# An antibody Fv against a Bacillaceae acyl-CoA thioester hydrolase

The target is an acyl-CoA thioester hydrolase from Bacillaceae, possibly a single domain of it. The site is a face of β-strands with adjoining loops.

Target sequence: MDVKVRVAETDMLGHVNNSSYFIYMEETRLDFLQKLGMEVHSDDYMIVLASAKCDFVRQGYYGQTLEINTIVKRIGRTSFTLVNEISDKESGDLIANGEVIIVYFDIAKQKPAELPESFKAPLQEHLDPA

Starting Fv: VH: EVQLVESGGGLVQPGGSLRLSCAASGFTVSSYIMHWVRQAPGKGLEWVGALLQGGETFYNSNLKSRFTISRDTSKNTVYLQMNSLRAEDTAVYYCARMEDDGSGIRLAYWGQGTLVTVSS VL: DIQMTQSPSSLSASVGDRVTITCRASESVDNEVSWYQQKPGKAPKLLIYNANKLQSGVPSRFSGSGSGTDFTLTISSLQPEDFATYYCKQGDFGSITFGQGTKVEIK

Predicted complex (target, then binder):
């Protein structure tokens, strides 16, 4: 997924705010899950963000196009871990690296539920081989 | 260095309330998923609950109505509020930090525990 | 809830022995099992996670195996410092359960 950096996402020096990277990761995550056929919210189940981390490696700048790659790092019984590698599309330089833990939650029972096989299989196709 | 120190344990009457603290150093509690685990004297380990990074909580279903996990980020401390205490709640209470560094999810860091005794 | 049943509940062994402890889940937990060592008066210490991955700093004589419902912790050559109680655990969130424990005693 590509993101073009806007002025509102930068500080007075044209540097991307750290908080903006979390927004880029969230948008990319929702797009990724939608493409896998997973609804972020339904009447029966919901996706809960259990943890989010981001390492800021290099400065991002106004006018850059950022390339965000999503990697499935782990698939558990009721949760999975995604990594977002954020790079400058033009140079290939790593800008930021994010990691999130997502929980599949049963609304009626108010607890985590087992990931459906229909969801595990697409996640497996994106699992980091190394 | 990562350290977790539980406190606030002691003797309490049945039906009473007690708040345990887990003071953290070497990391920010709001950046990790934090757990409470208890152990009755001479017995095994029992999971109490978890506080997710975003503030959501999950509990052992047998304890949910009486126990509440929270945090105060300004004090870098996780709390366990225990209400309507019973003799069976007598245990050492541990806090633990969940790890995920790409290898897998695990409870790698534990405090030394604080003893709660519920007795007349 | 998923139940974790450990076997045996206790055992006695000599230094140098191979020790095997098993844990059975009441339903499949994939590979979401971890193993902990606890010495008297101390907090649990993580040994193995994801069924077979060795935690950093844990001696290589400890190993884990299994998937689905049946899991095993093995100590290849028992040392004096391995006298302890061992617990298996399933789950990451909301449905975490421990086995009842296996006490390992030196003969």
């Amino acid at each position: 997924m590509d993101v073009k950096v806007r002025v509102a996402e930068t500080d007075m020096l044209g540097h991307v705010n750290n908080s903006s990277y979390f927004i880029y990761m969230e948008e990319t995550r929702l797009d990724f899950l939608q493409k896998l056929g997973m609804e972020v919210h339904s009447d029966d189940y919901m996706i809960v963000l259990a943890s989010a981390k981001c390492d800021f490696v290099r400065q991002g700048y106004y006018g850059q196009t950022l390339e965000i790659n999503t990697i499935v790092k782990r698939i558990g019984r009721t949760s999975f871990t995604l990594v977002n590698e954020i790079s400058d599309k033009e140079s290939g330089d790593l800008i930021a690296n994010g990691e999130v833990i997502i929980v599949y939650f049963d609304i009626a029972k108010q607890k985590p539920a087992e990931l459906p096989e229909s969801f595990k299989a697409p996640l497996q196709e994106h699992l980091d081989p190394a | 260095e990562v350290q977790l120190v539980e406190s606030g344990g002691g003797l309490v009457q049945p039906g009473g309330s007690l708040r345990l603290s887990c003071a953290a150093s070497g990391f920010t509690v709001s950046s990790y998923i934090m757990h409470w685990v208890r152990q009755a004297p001479g017995k095994g380990l029992e999971w109490v609950g978890a506080l997710l990074q975003g503030g959501e909580t999950f509990y052992n279903s047998n304890l949910k109505s009486r126990f509440t996990i929270s945090r105060d980020t300004s004090k870098n401390t996780v709390y366990l509020q225990m209400n309507s205490l019973r003799a069976e709640d007598t245990a050492v209470y541990y806090c633990a930090r969940m790890e995920d560094d790409g290898s897998g999810i695990r409870l790698a860091y534990w405090g030394q525990g604080t003893l709660v005794t519920v007795s007349s | 809830d998923i139940q974790m049943t450990q076997s045996p509940s206790s055992l006695s062994a000599s230094v140098g022995d191979r020790v095997t402890i098993t844990c059975r889940a009441s339903e499949s937990v994939d590979n979401e099992v971890s193993w902990y060592q606890q010495k008297p008066g101390k907090a649990p210490k993580l040994l193995i996670y994801n069924a077979n991955k060795l935690q950093s700093g844990v001696p290589s004589r400890f190993s884990g195996s299994g998937s689905g419902t049946d899991f095993t912790l093995t100590i290849s050559s028992l040392q004096p410092e391995d006298f302890a109680t061992y617990y298996c655990k399933q789950g990451d969130f909301g449905s975490i359960t421990f086995g009842q424990g296996t006490k390992v005693e030196i003969k």

Every complex here is modelled, and every binding outcome is computed, not measured.

Numbering runs sequentially along each chain. Binder residues are marked heavy or light, and unmarked residues are the target's. Each step is compared with the parent, the best design so far.

## Heavy CDR3 and the strand face

Is heavy G104→S bad news for predicted binding? No, binding improves, and the substitution is carried forward. Neither residue holds a steady contact from this CDR3 position, and light D92 loses its salt bridge with R74, so contacts do not explain the gain. Serine may make the loop less flexible.

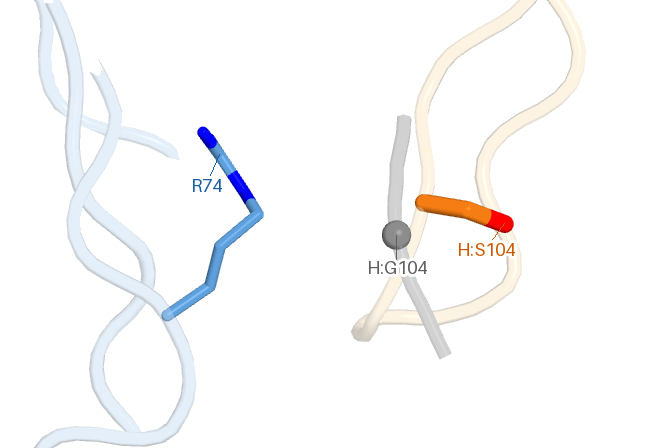
Heavy G104→S is shown with R74, with the old side chain gray, the new one orange and target residues blue. The close-ups each come from a single predicted structure, whose polar contacts are dashed; the discussion ignores those that don't recur across predictions.

Is heavy D100→M predicted to give the better binder? No, it is comparable, and the parent stays. The CDR3 aspartate rests against I101, close to the like-charged E99. Methionine removes that pairing and touches both I101 and S51, yet brings no net benefit.

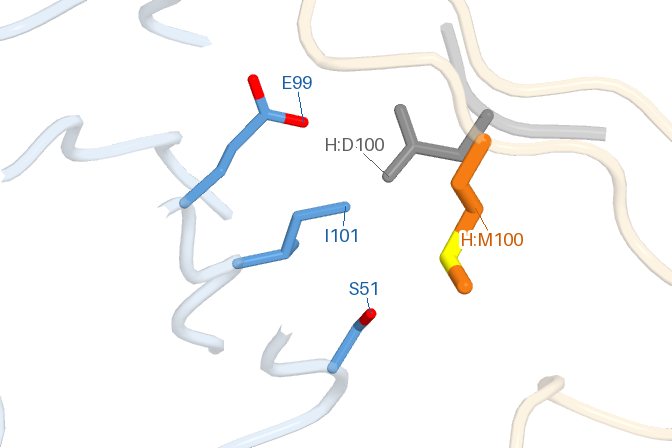
Heavy D100→M is shown with S51, E99 and I101.

Do heavy I33→L, E56→K, F58→M and G102→D together increase, decrease or preserve predicted binding? They decrease it. Heavy L33 adds S51 to its A50 contact, and heavy K56 adds F105 to V48. Heavy M58 keeps F105 and P112 but loses V103, while heavy D102 lacks even glycine's faint contacts. Giving up the aromatic ring may be costly, but no substitution is isolated.

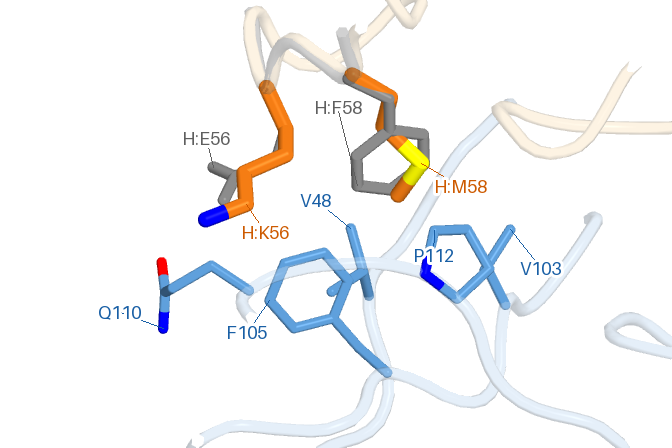
Heavy F58→M and E56→K are shown with V48, V103, F105, Q110 and P112.

## Heavy CDR2 and the strand around A50

What happens to predicted affinity with heavy Q53→D? It falls. The CDR2 glutamine lies against S51 and hydrogen-bonds to the backbone of A52. Aspartate keeps the backbone-to-backbone bond with A50 and gains a bond to S51, but loses A52. A short, charged side chain may suit this strand less well.

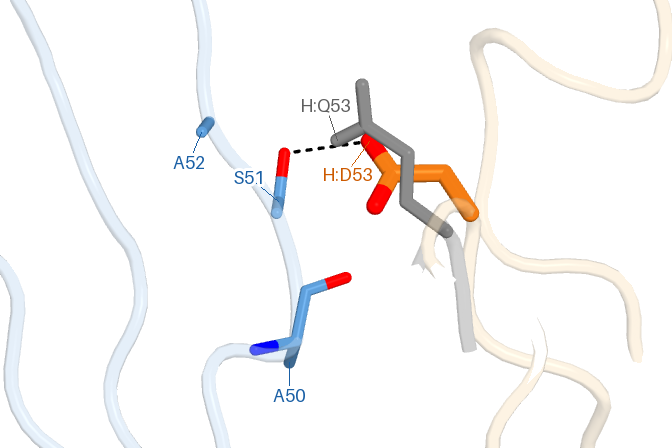
Heavy Q53→D is shown with A50, S51 and A52.

If you tried heavy L52→D, what would you anticipate? A steep decline in predicted binding. Leucine sits against A50, whereas the aspartate variant cannot be placed reliably on the target. Burying a charge against alanine's methyl group is the likely cost.

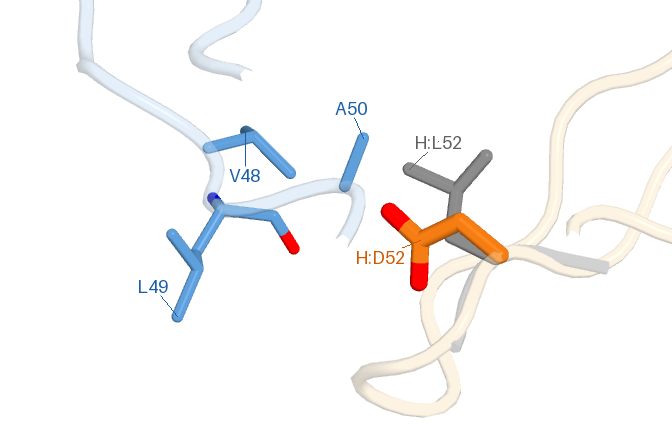
Heavy L52→D, laid onto the parent's pose, is shown with V48, L49 and A50.

How does heavy Q53→R fare against the parent? About equally in the prediction, so it is not kept. Arginine retains the A50 backbone bond, bonds to S51 and reaches K53 despite their like charges. Heavy D101 also gains a backbone hydrogen bond to K73. Arginine loses the A52 bond just as aspartate does, so that bond appears dispensable when a longer side chain makes other contacts.

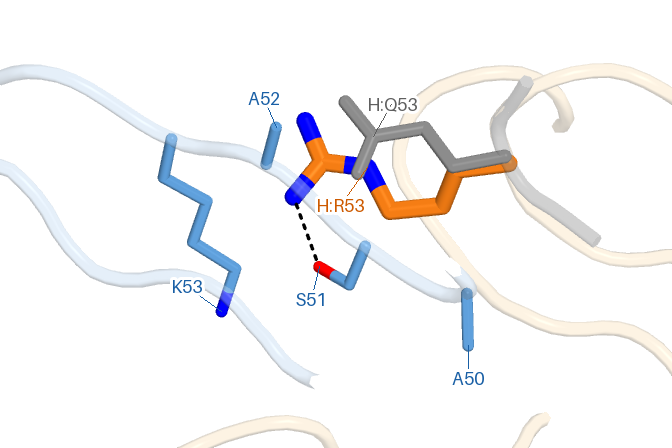
Heavy Q53→R is shown with A50, S51, A52 and K53.

## The A50 patch and the rim

Is combining heavy G54→R and D101→V with light E27→R and D30→G bad news? Yes, predicted binding suffers badly, and no dependable pose emerges. In the parent, heavy G54 grazes L49 and A50, heavy D101 grazes K73 and E99, light D30 grazes R77, and light E27 lies near E114. Removing three acids and adding two arginines may be unfavorable beside the basic K73, R74 and R77, though the blame cannot be divided.

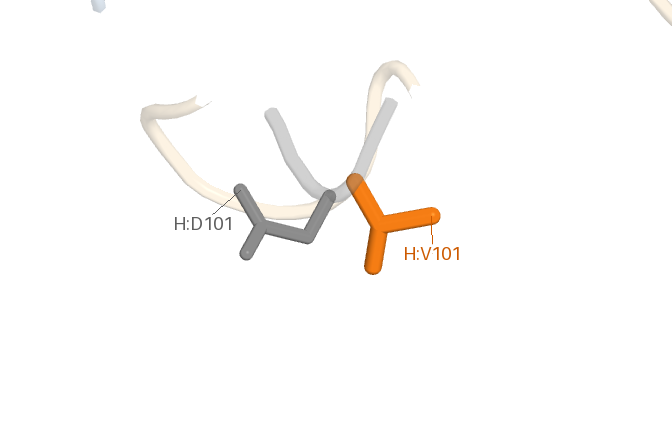
Heavy D101→V is laid onto the parent's pose, with no target residue close enough to draw.

Is the heavy I33→V variant predicted to bind better? Yes, and it becomes the parent. The CDR1 isoleucine presses on A50, while valine, one carbon smaller, only brushes it. No added contact explains the gain, but less bulk may let neighboring loops settle against the strand.

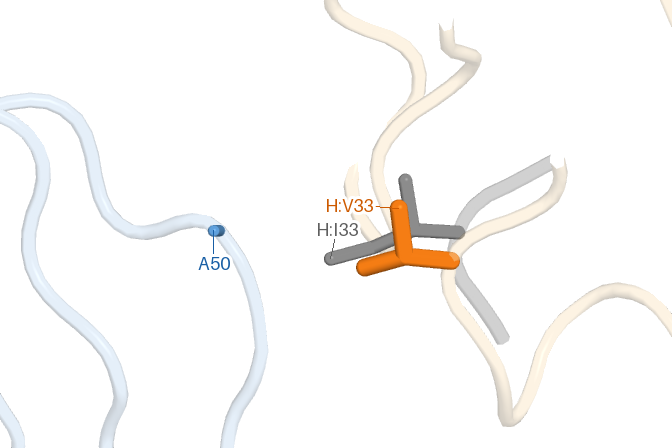
Heavy I33→V is shown with A50.

Does heavy E56→N raise, lower or preserve predicted binding? It leaves binding about unchanged and is set aside. Both side chains lie against V48, which offers no charge for glutamate to pair with. The light E32 salt bridge with R74 and the light D92 bond to T78 disappear without evident cost.

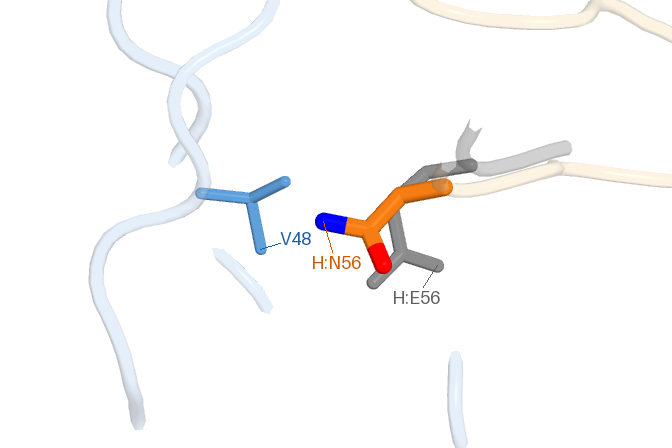
Heavy E56→N is shown with V48.

What does light N52→D do to predicted affinity? Affinity holds steady, and the parent stands. Neither residue makes lasting contact from this CDR2 position, so the new charge probably finds no partner.

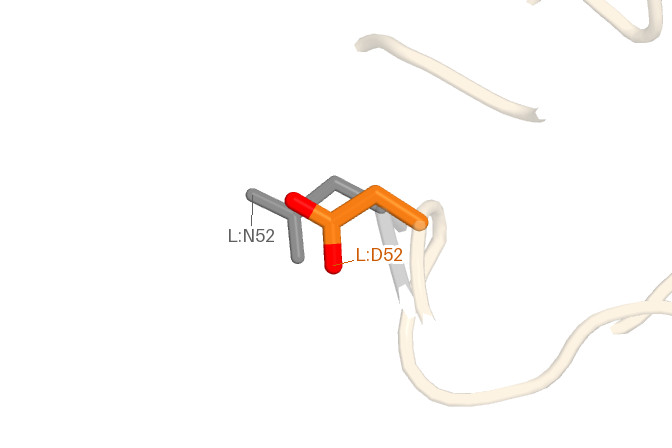
Light N52→D is shown with no target residue near enough to draw.

What would you anticipate from reverting heavy S104→G? A predicted decline. Serine now skims R74, whereas glycine has no steady contact. Light I2 also leaves R77, light E32 loses its R74 salt bridge, and light D92 loses its T78 bond. Those last two losses are tolerated with heavy E56→N, so greater loop flexibility may be the better explanation.

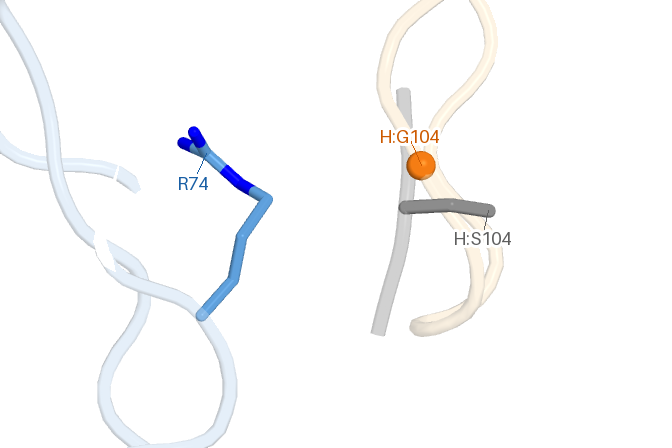
Heavy S104→G is shown with R74.

How does heavy V33→W compare with the parent? It is predicted to fare far worse, with no trustworthy pose. Valine just reaches A50, and tryptophan's double ring probably overfills the space. This fits the earlier preference for valine over isoleucine.

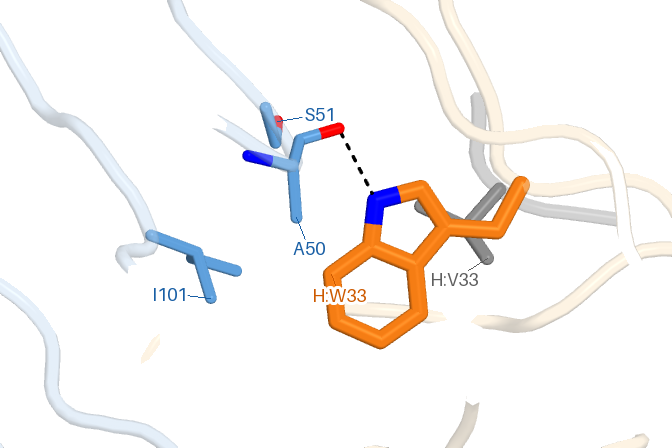
Heavy V33→W is shown with A50, S51 and I101.

## Light CDR3 and the loop around T78

Is light S95→A bad news? No, it is neutral in the prediction and is not kept. Serine's marginal contact with R77 goes, as do the light E32 salt bridge with R74 and the light D92 bonds to T78 and S79. The serine hydroxyl appears to contribute little.

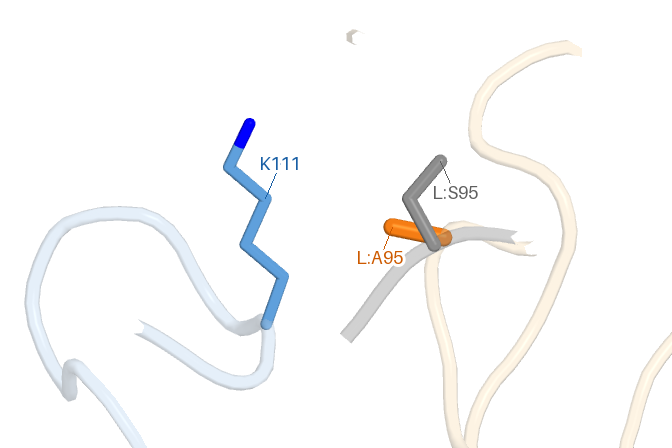
Light S95→A is shown with K111, with the old binder laid onto the new pose.

Is light G94→K predicted to make the better binder? No, it is far worse, and its placement is uncertain. Glycine makes a backbone hydrogen bond to T78. So close an approach may leave no room for lysine, or may need a backbone shape that favors glycine.

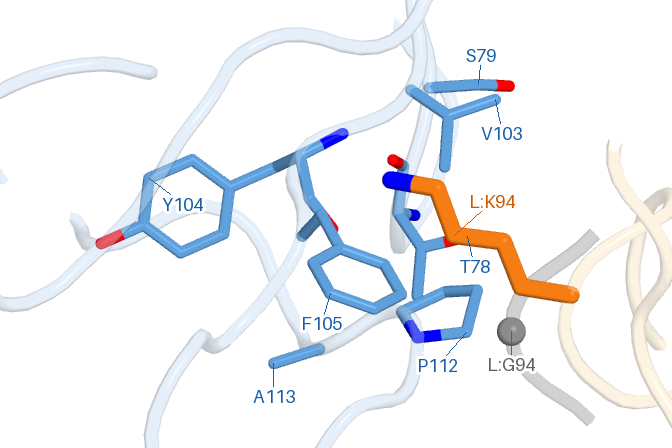
Light G94→K, laid onto the parent's pose, is shown with T78, S79, V103, F105 and P112.

## Heavy and light loops together

Do heavy L52→I and E56→N with light N31→L and Q55→E increase, decrease or preserve predicted binding? They increase it greatly, and all four are carried forward. Heavy I52 keeps the A50 contact, heavy N56 only grazes V48, and neither light position touches the target steadily, before or after.

Elsewhere, salt bridges form from heavy D100 to K53 and from light E27 to R77, and light S28 makes a backbone bond to R77. Light E32 gives up its contacts with G76 and the R77 backbone. A small shift in fit may underlie the gain. Heavy E56→N is neutral alone, and the other three are never tested separately.

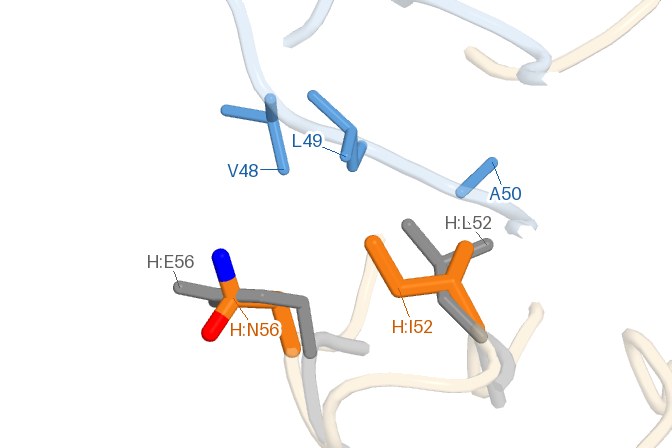
Heavy L52→I and E56→N are shown with V48, L49 and A50.

What happens to predicted affinity with heavy V33→I, I52→L and S104→G plus light E32→I? It falls sharply, and the model finds no convincing pose. In the parent, heavy V33 and I52 meet A50, heavy S104 skims R74, and light E32 forms a salt bridge with R74. Isoleucine cannot make that bridge, but two earlier gains are also reversed, so the cause may be shared.

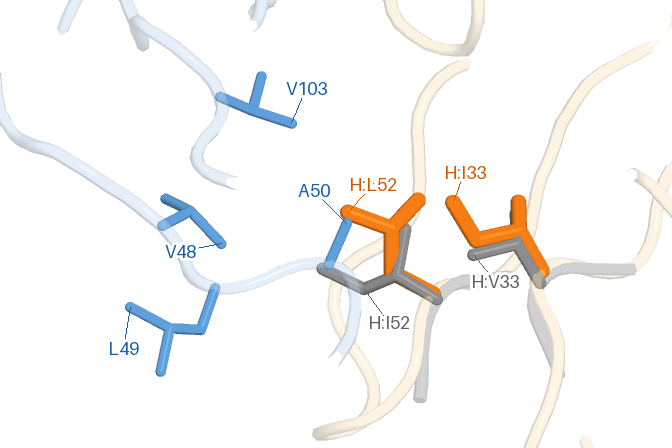
Heavy I52→L and V33→I, laid onto the parent's pose, are shown with V48, L49, A50 and V103.

## What this target wants from a binder

The best design carries heavy I33→V, L52→I, E56→N and G104→S with light N31→L and Q55→E. It is predicted to bind far better than the start, with a confidently modelled interface.

Final Fv: VH: EVQLVESGGGLVQPGGSLRLSCAASGFTVSSYVMHWVRQAPGKGLEWVGALIQGGNTFYNSNLKSRFTISRDTSKNTVYLQMNSLRAEDTAVYYCARMEDDGSSIRLAYWGQGTLVTVSS VL: DIQMTQSPSSLSASVGDRVTITCRASESVDLEVSWYQQKPGKAPKLLIYNANKLESGVPSRFSGSGSGTDFTLTISSLQPEDFATYYCKQGDFGSITFGQGTKVEIK

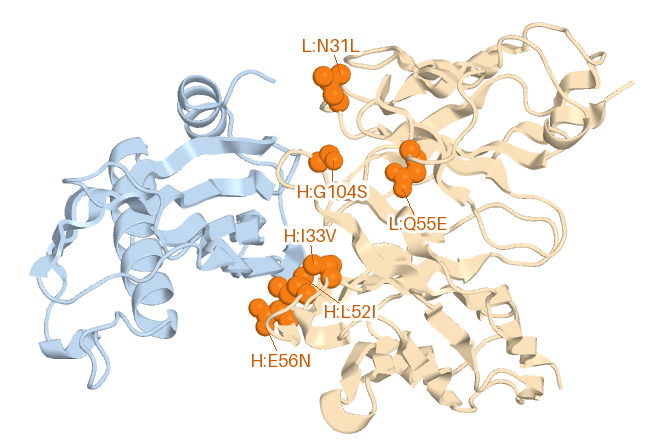
The final complex shows the target in pale blue and the binder in pale orange, with side chains that differ from the start as orange spheres.

The predictions favor compact hydrophobic side chains around A50, supplied by heavy V33 and I52. Beside them, heavy Q53 pairs with the strand's backbone, and arginine serves about as well. Aromatic rings cover the nonpolar face: heavy F58 meets V103, F105 and P112, while light F93, never varied, meets A50, S79, I101 and V103.

Around that core, the best model places acids against bases: heavy D100 with K53, light E32 with R74, and light E27 with R77. Light D92 hydrogen-bonds to R77, T78 and S79. Individual polar contacts can be lost at little predicted cost, and serine is favored at heavy 104 despite minimal contact.

The predictions argue against aspartate at heavy 52 or 53, a bulky ring at heavy 33, and lysine in place of light G94. Less certainly, they discourage stripping acids from the rim that faces the target's basic residues.